# Minibinder design review: competence protein ComK from Salinicoccus

Target, ComK: MKNFSFLLHDIKYLEPVHHLEFLSQAIYPHRHEYSILTTDVWLDQLLIHQYGTSLKARRDHLRYVHNIHRLGPIVMDERTNFVLFPLTSSAHRNAFWINLRTILRFSTPENERYQTRIHFSDGTFKDVLFDKKTCEKQYQKTLTVLDRMVKIREYPELYFNVKPTQ

Starting minibinder: MGRIEEFFKRIFREEMKLGRRSGETIEEVAEWLYDAIDFLTDPENPNYPNPEESKARLRRLLEKMLKEARERE

All structures and changes in binding described here come from computation, not from measurement.

## The helix contacts and the binder's loop

The first mutant changes glycine 2 to serine and leucine 18 to alanine, both in the binder's first helix. Gly2 has no lasting contact with the target, while Leu18 rests against the target's Leu37 and Gln45. The predicted binding outlook is negative, and the starting design remains the parent. Ser2 finds no partner. Ala18 keeps Gln45 and hydrogen-bonds to it through the backbone, but no longer reaches Leu37. The binder's Ser22 gains a hydrogen bond to target Asp44, and its Phe39 loses target Asn94. Reduced hydrophobic contact is a plausible cause, though the edits are not separated.

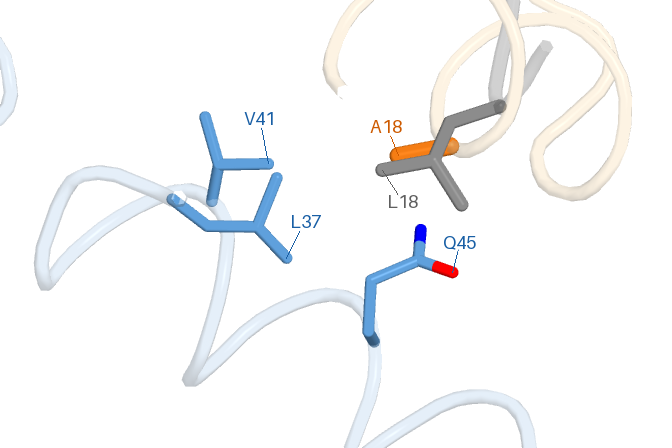
Leucine 18 to alanine beside target Leu37, Val41 and Gln45, with the old side chain in gray, the new one in orange and target residues in blue. Each close-up shows one of several predicted models, with close polar atoms joined by dashes; the discussion ignores those that don't recur across predictions.

The next mutant changes aspartate 38 to glutamate in the second helix and glutamate 44 to methionine in the loop after it. Asp38 lies against the target's His92, and Glu44 grazes its His18. Predicted affinity is reduced, so neither edit is kept. Glu38 only brushes His92, and Met44 makes faint contact with target His18 and Leu129. The binder's Trp32 picks up target Thr38, but its Pro46 loses His18. Looser contact with these histidines may explain the decline.

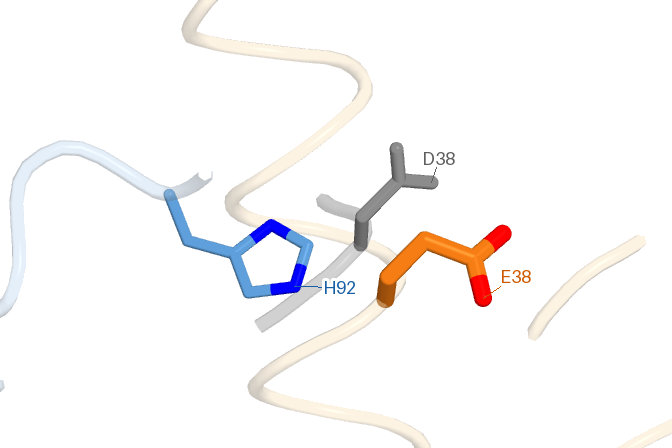
Aspartate 38 to glutamate, with target His92.

Another mutant changes phenylalanine 7 to histidine. Phe7, in the first helix, nestles among the target's Leu20, Glu21, Phe22, Leu23 and Ile36. The binder is now expected to bind far less readily, and the edit is dropped. The model cannot place this mutant reliably, so there are no new contacts to read. A smaller, polar ring is probably a poor match for such a hydrophobic site.

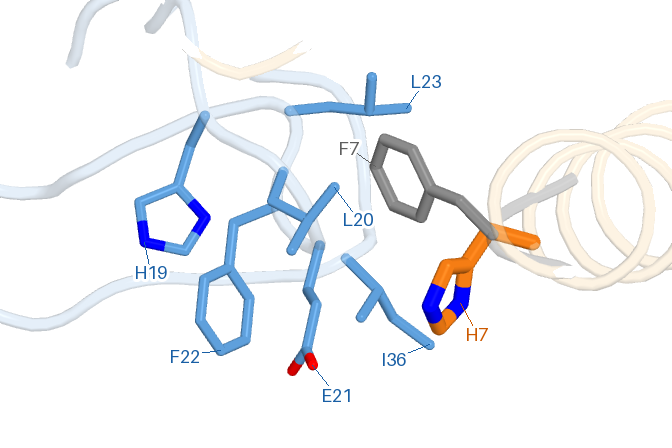
Phenylalanine 7 to histidine, with target residues His19 through Leu23 and Ile36.

Arginine 3 to leucine, in the first helix, is paired with tyrosine 48 to isoleucine, in the loop following the second. Both original residues just skim the target's Leu20. The modelled hold on the target is much looser than the parent's, and both edits are discarded. Neither new side chain keeps a stable contact, although the binder's Arg21 gains a hydrogen bond to target Gln45. The lost contacts seem too faint to explain so large a drop. Tyr48's ring might help shape the loop.

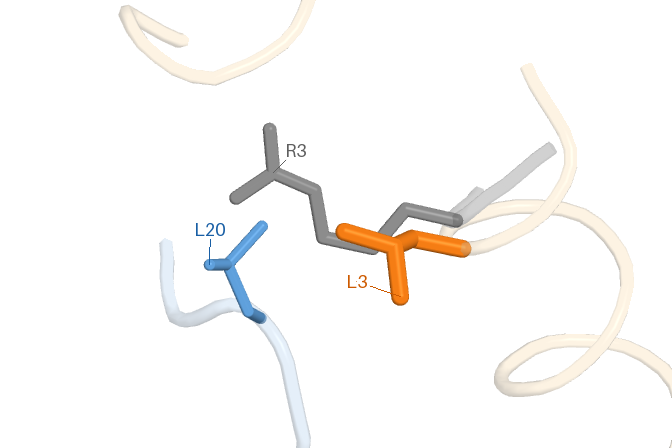
Arginine 3 to leucine, with target Leu20.

The following mutant combines glutamate 14 to aspartate with tyrosine 48 to leucine. In the parent, Glu14 leans from the first helix onto the target's Ile36, and Tyr48 grazes its Leu20. The predicted interaction loses a great deal of strength, and the parent stands. No trustworthy bound arrangement emerges. Either edit could be responsible, but this is another steep fall with an aliphatic side chain replacing the ring at binder position 48.

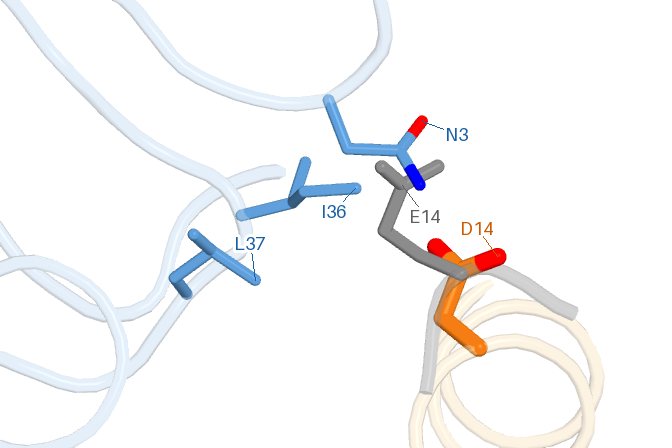
Glutamate 14 to aspartate, with target Asn3, Ile36 and Leu37.

Phenylalanine 7 to tyrosine adds a hydroxyl to the binder ring that sits between the target's Leu20 to Leu23 stretch and Ile36. The computed outlook is strongly negative, so Phe7 stays. As with histidine, the bound position is too uncertain to interpret. Both replacements bring a polar group into the site, which suggests that being aromatic is not enough here and that the ring must also be nonpolar.

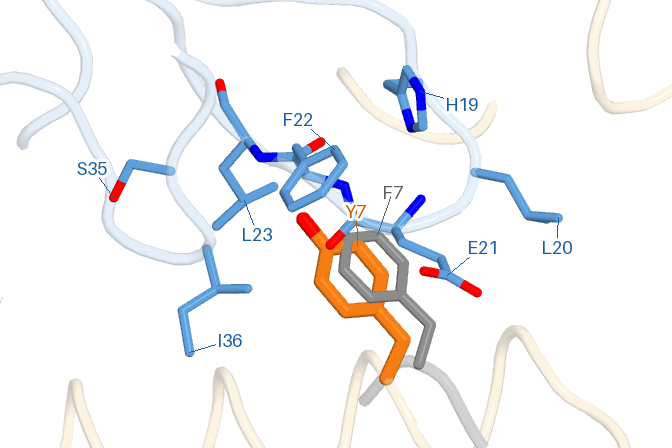
Phenylalanine 7 to tyrosine, with target residues His19 through Leu23, Ser35 and Ile36.

## The first helix along Ile36 and Leu37

This mutant changes glutamate 14 to arginine and leucine 18 to arginine. Glu14 contacts the target's Ile36, and Leu18 its Leu37 and Gln45. Predicted affinity falls sharply, and neither edit carries forward. Arg14 still lies on Ile36, while Arg18 keeps Gln45 but loses Leu37, as alanine did. The added positive charge may be unwelcome, and the missing leucine contact may also count. This mutant cannot apportion the loss.

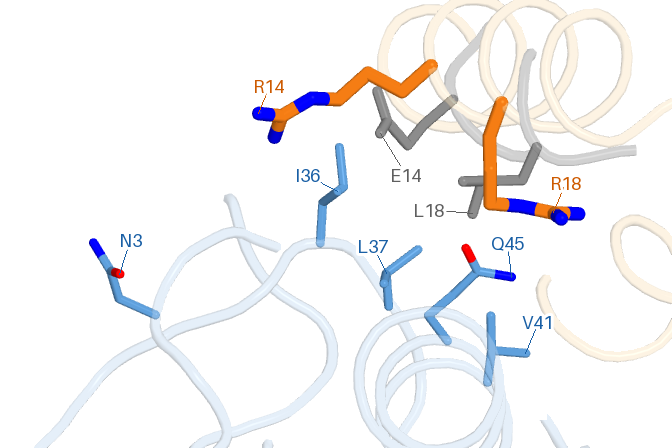
Leucine 18 to arginine and glutamate 14 to arginine, with target Asn3, Ile36, Leu37, Val41 and Gln45.

The next mutant changes arginine 3 to glutamate and glutamate 15 to threonine, both in the first helix. Arg3 skims the target's Leu20, and Glu15 lightly meets its Leu37 and Val41. The binder is now predicted to bind far more readily, and this mutant becomes the parent. Glu3 makes no lasting contact, Thr15 only brushes Leu37, and the binder's Asp35 now lies against target Arg93, already its salt-bridge partner. These small shifts do not account for the size of the gain. One possibility is that removing a carboxylate from beside Leu37 and Val41 avoids the cost of shielding a charge from water.

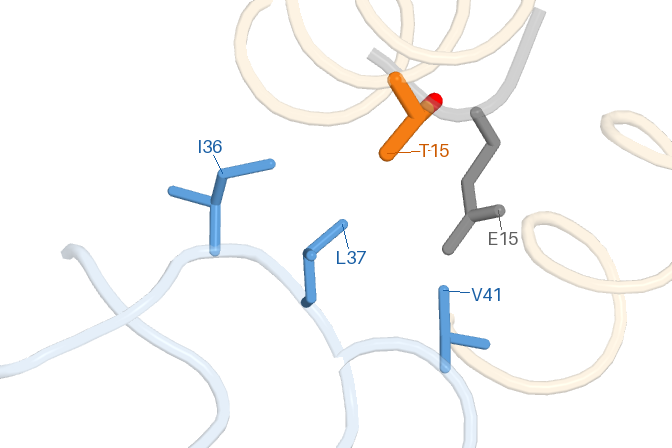
Glutamate 15 to threonine, with target Ile36, Leu37 and Val41.

Glutamate 14 to arginine is then made alone, replacing the binder side chain that rests on target Ile36. The modelled hold is much looser than the new parent's, and the edit is dropped. Arg14 keeps the Ile36 contact, but the binder's Phe7 loses target Leu23. The binder's Glu24 also moves away from the like charge of target Asp44, without rescuing the result. Arginine here is enough for a large predicted loss, perhaps because its charge or length disturbs how the helix seats Phe7.

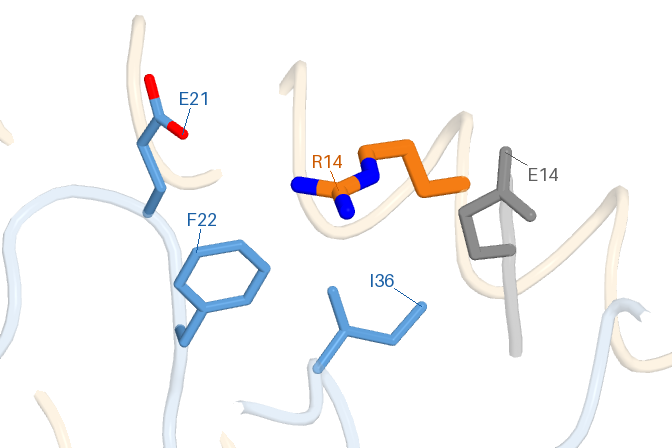
Glutamate 14 to arginine, with target Glu21, Phe22 and Ile36.

## The loop between the helices

Glutamate 24 to tyrosine alters the loop joining the binder's first two helices. Glu24 hydrogen-bonds to the target's Gln45 and sits close to its Asp44, another negative charge. The predicted interaction gains strength, and this mutant becomes the parent. Tyr24 hydrogen-bonds to Asp44 and lays its ring against target Ile48, which the binder's Ser22 now contacts too. The likely benefit is that a repulsion gives way to a hydrogen bond while a hydrophobic side chain gets covered.

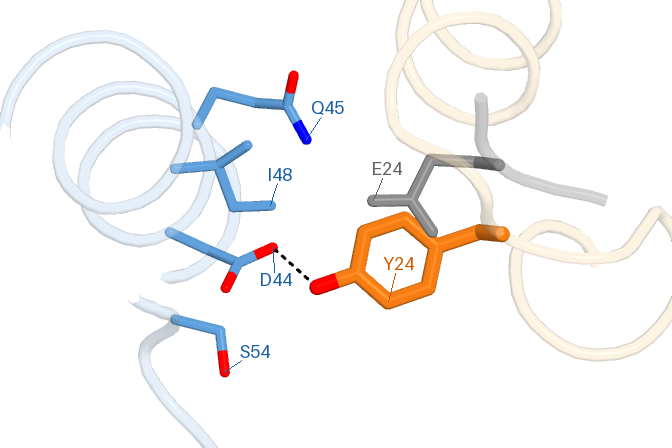
Glutamate 24 to tyrosine, with target Asp44, Gln45, Ile48 and Ser54.

## The second helix at Pro16 to His18

The next mutant changes phenylalanine 39 to tryptophan. From the second helix, Phe39 touches the target's Pro16, Val17, His18, Leu23 and His92. The predicted outlook is neutral, and the parent keeps Phe39. Trp39 loses Leu23, retains the other partners and adds a hydrogen bond to the Val17 backbone. The polar gain may offset the hydrophobic loss.

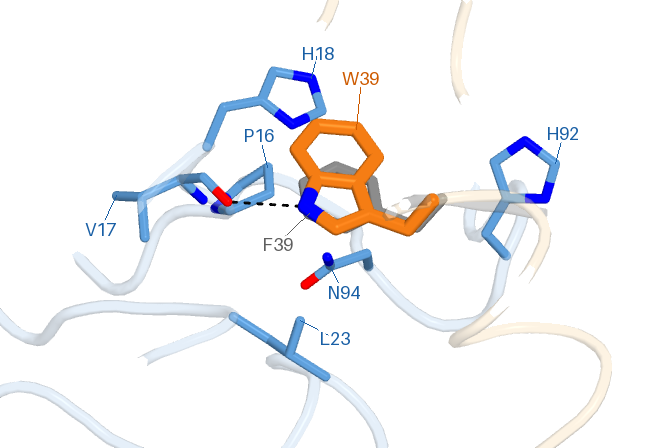
Phenylalanine 39 to tryptophan, with target Pro16, Val17, His18, Leu23, His92 and Asn94.

Phenylalanine 39 to histidine puts a smaller ring among the same target residues. Computed affinity is essentially unchanged, and the edit is not adopted. His39 gives up His92 but hydrogen-bonds to the target's Val17 backbone and Asn94. The binder's Asp42 gains target His18, while binder residues Phe7, Ser22 and Glu31 lose contacts with target Ile36, Ile48 and Arg93, respectively. Unlike binder position 7, this position tolerates polar rings, probably because the target offers them hydrogen-bond partners.

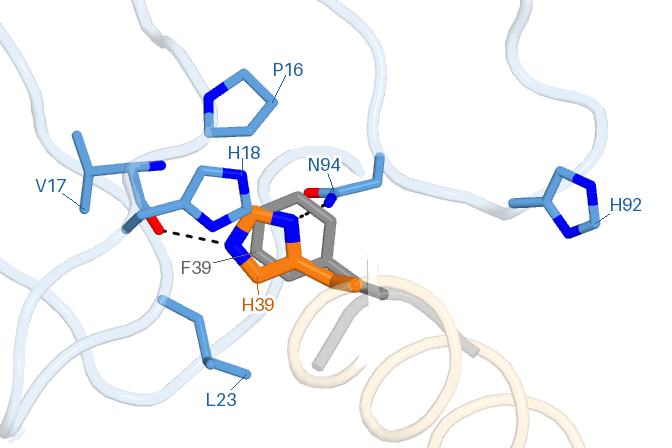
Phenylalanine 39 to histidine, with target Pro16, Val17, His18, Leu23, His92 and Asn94.

## The first helix and the flanking loops

Lysine 17 to tyrosine changes a first-helix residue that has no regular partner on the target. The binder is expected to bind about as before, so Lys17 stays. Tyr17 reaches the target's Asn3, but a contact on this peripheral loop is probably too exposed to add much.

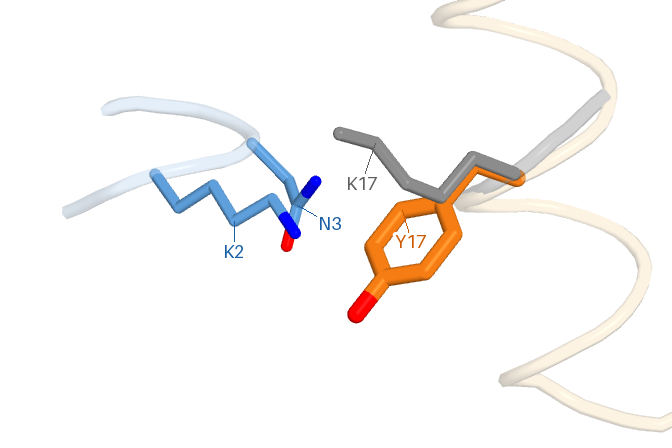
Lysine 17 to tyrosine, with target Lys2 and Asn3.

Glutamate 3 to arginine restores the starting residue where the parent makes no lasting contact. The modelled hold is about as tight as the parent's, and Glu3 is retained. Arg3 settles against target Leu20 to no evident benefit. Since undoing this half of the earlier paired edit costs little, glutamate 15 to threonine is the likely source of that large gain, although the parent now also carries Tyr24.

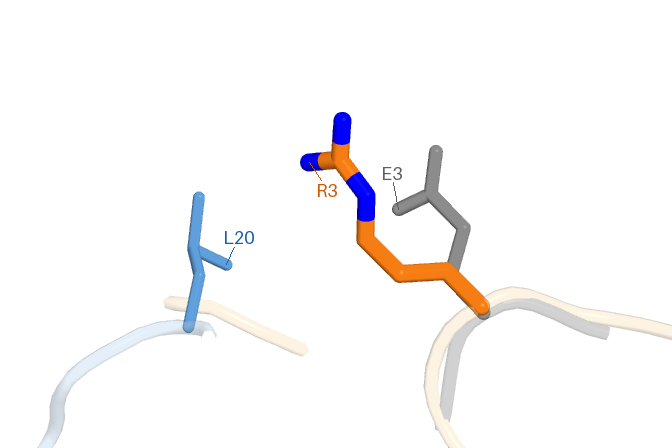
Glutamate 3 to arginine, with target Leu20.

The next mutant changes leucine 18 to alanine and tyrosine 24 to phenylalanine. In this parent, Leu18 touches the target's Phe4 and Leu37, while Tyr24 engages its Asp44 and Ile48. The predicted interaction loses strength, and both edits are set aside. Ala18 contacts only target Gln45. Phe24 stays on Ile48 but has no hydroxyl for Asp44, and the binder's Glu14 gains a hydrogen bond to target Asn3. Either the lost leucine contacts or the lost hydrogen bond could explain the decline.

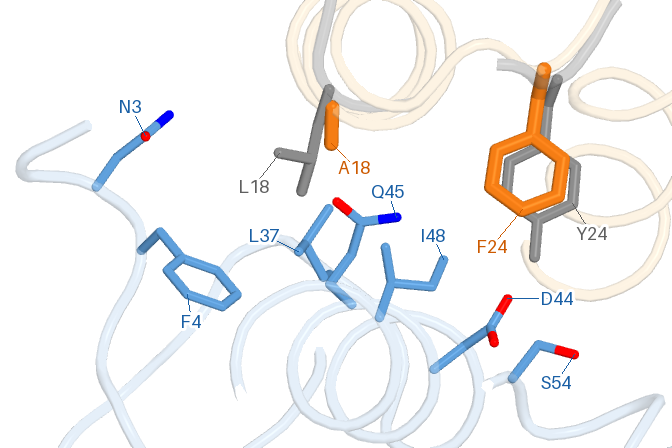
Leucine 18 to alanine and tyrosine 24 to phenylalanine, with target Asn3, Phe4, Leu37, Asp44, Gln45, Ile48 and Ser54.

Tyrosine 48 to phenylalanine removes the hydroxyl from the binder loop residue that grazes target Leu20. The computed outlook is neutral, and the parent keeps Tyr48. Phe48 sits more fully against Leu20. The hydroxyl appears dispensable, while the steep losses in the isoleucine and leucine mutants suggest that the ring matters.

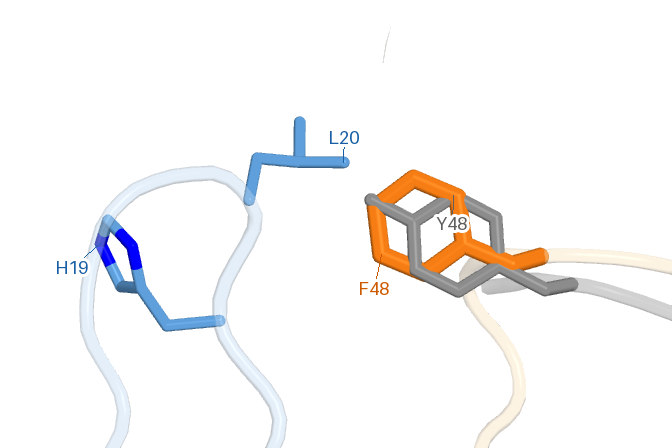
Tyrosine 48 to phenylalanine, with target His19 and Leu20.

Glutamate 14 to aspartate, made alone, shortens the binder side chain lying on target Ile36. Predicted affinity is about the same, and Glu14 stays. Asp14 only brushes Ile36, so close contact there seems to matter less than keeping an acid or avoiding arginine. The result also points to tyrosine 48 to leucine as the damaging half of the earlier pair, though the parent has changed since then.

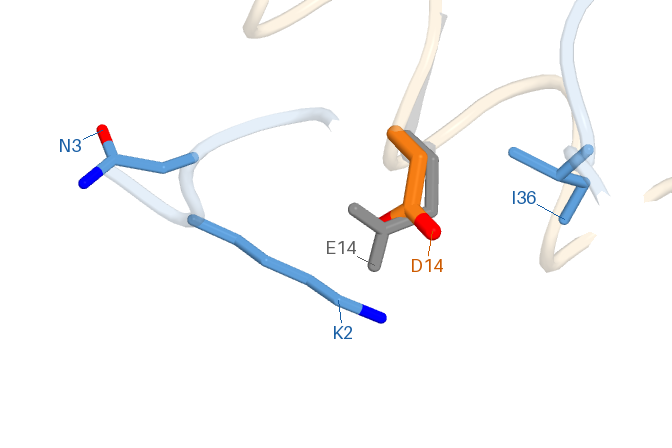
Glutamate 14 to aspartate, with target Lys2, Asn3 and Ile36.

## The whole interface

The best design carries arginine 3 to glutamate, glutamate 15 to threonine and glutamate 24 to tyrosine. It is predicted to bind far better than the starting design, and its interface is modelled with confidence.

Final minibinder: MGEIEEFFKRIFRETMKLGRRSGYTIEEVAEWLYDAIDFLTDPENPNYPNPEESKARLRRLLEKMLKEARERE

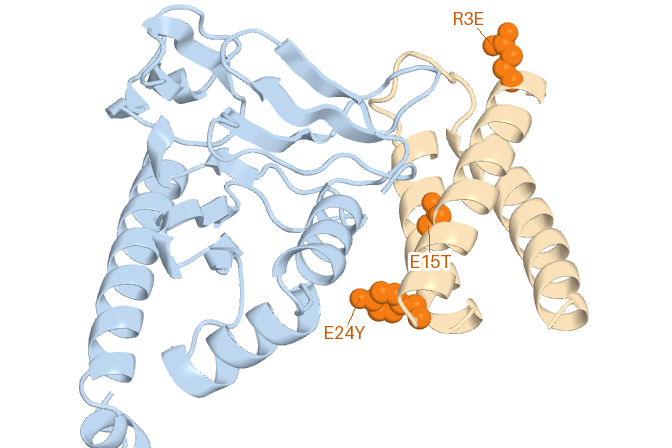
The final complex, with the target in pale blue, the binder in pale orange and the side chains that differ from the start as orange spheres.

On the first helix, the predictions favor phenylalanine at binder position 7, with Ile11 alongside, covering the target's Leu23 and Ile36. They favor an acid at 14, threonine over glutamate at 15, and leucine at 18 against target Phe4 and Leu37, though Leu18 is only ever edited in pairs. Tyrosine suits binder position 24, where it can both hydrogen-bond to target Asp44 and cover Ile48.

On the second helix, binder position 39 accepts phenylalanine, tryptophan or histidine, and position 48 in the next loop appears to need an aromatic ring. The binder's Glu31, Trp32, Asp35 and Asp38 gather around target His92 and Arg93, while its Asn45, Pro46 and Asn47 hold target His18. Apart from Asp38 in one paired edit, these residues are untested.

The predictions argue against polar rings at binder position 7, arginine at 14, aliphatic replacements at 48, and acids facing the target's Val41 or Asp44. Extra peripheral contacts from binder positions 3 and 17 bring no clear predicted gain.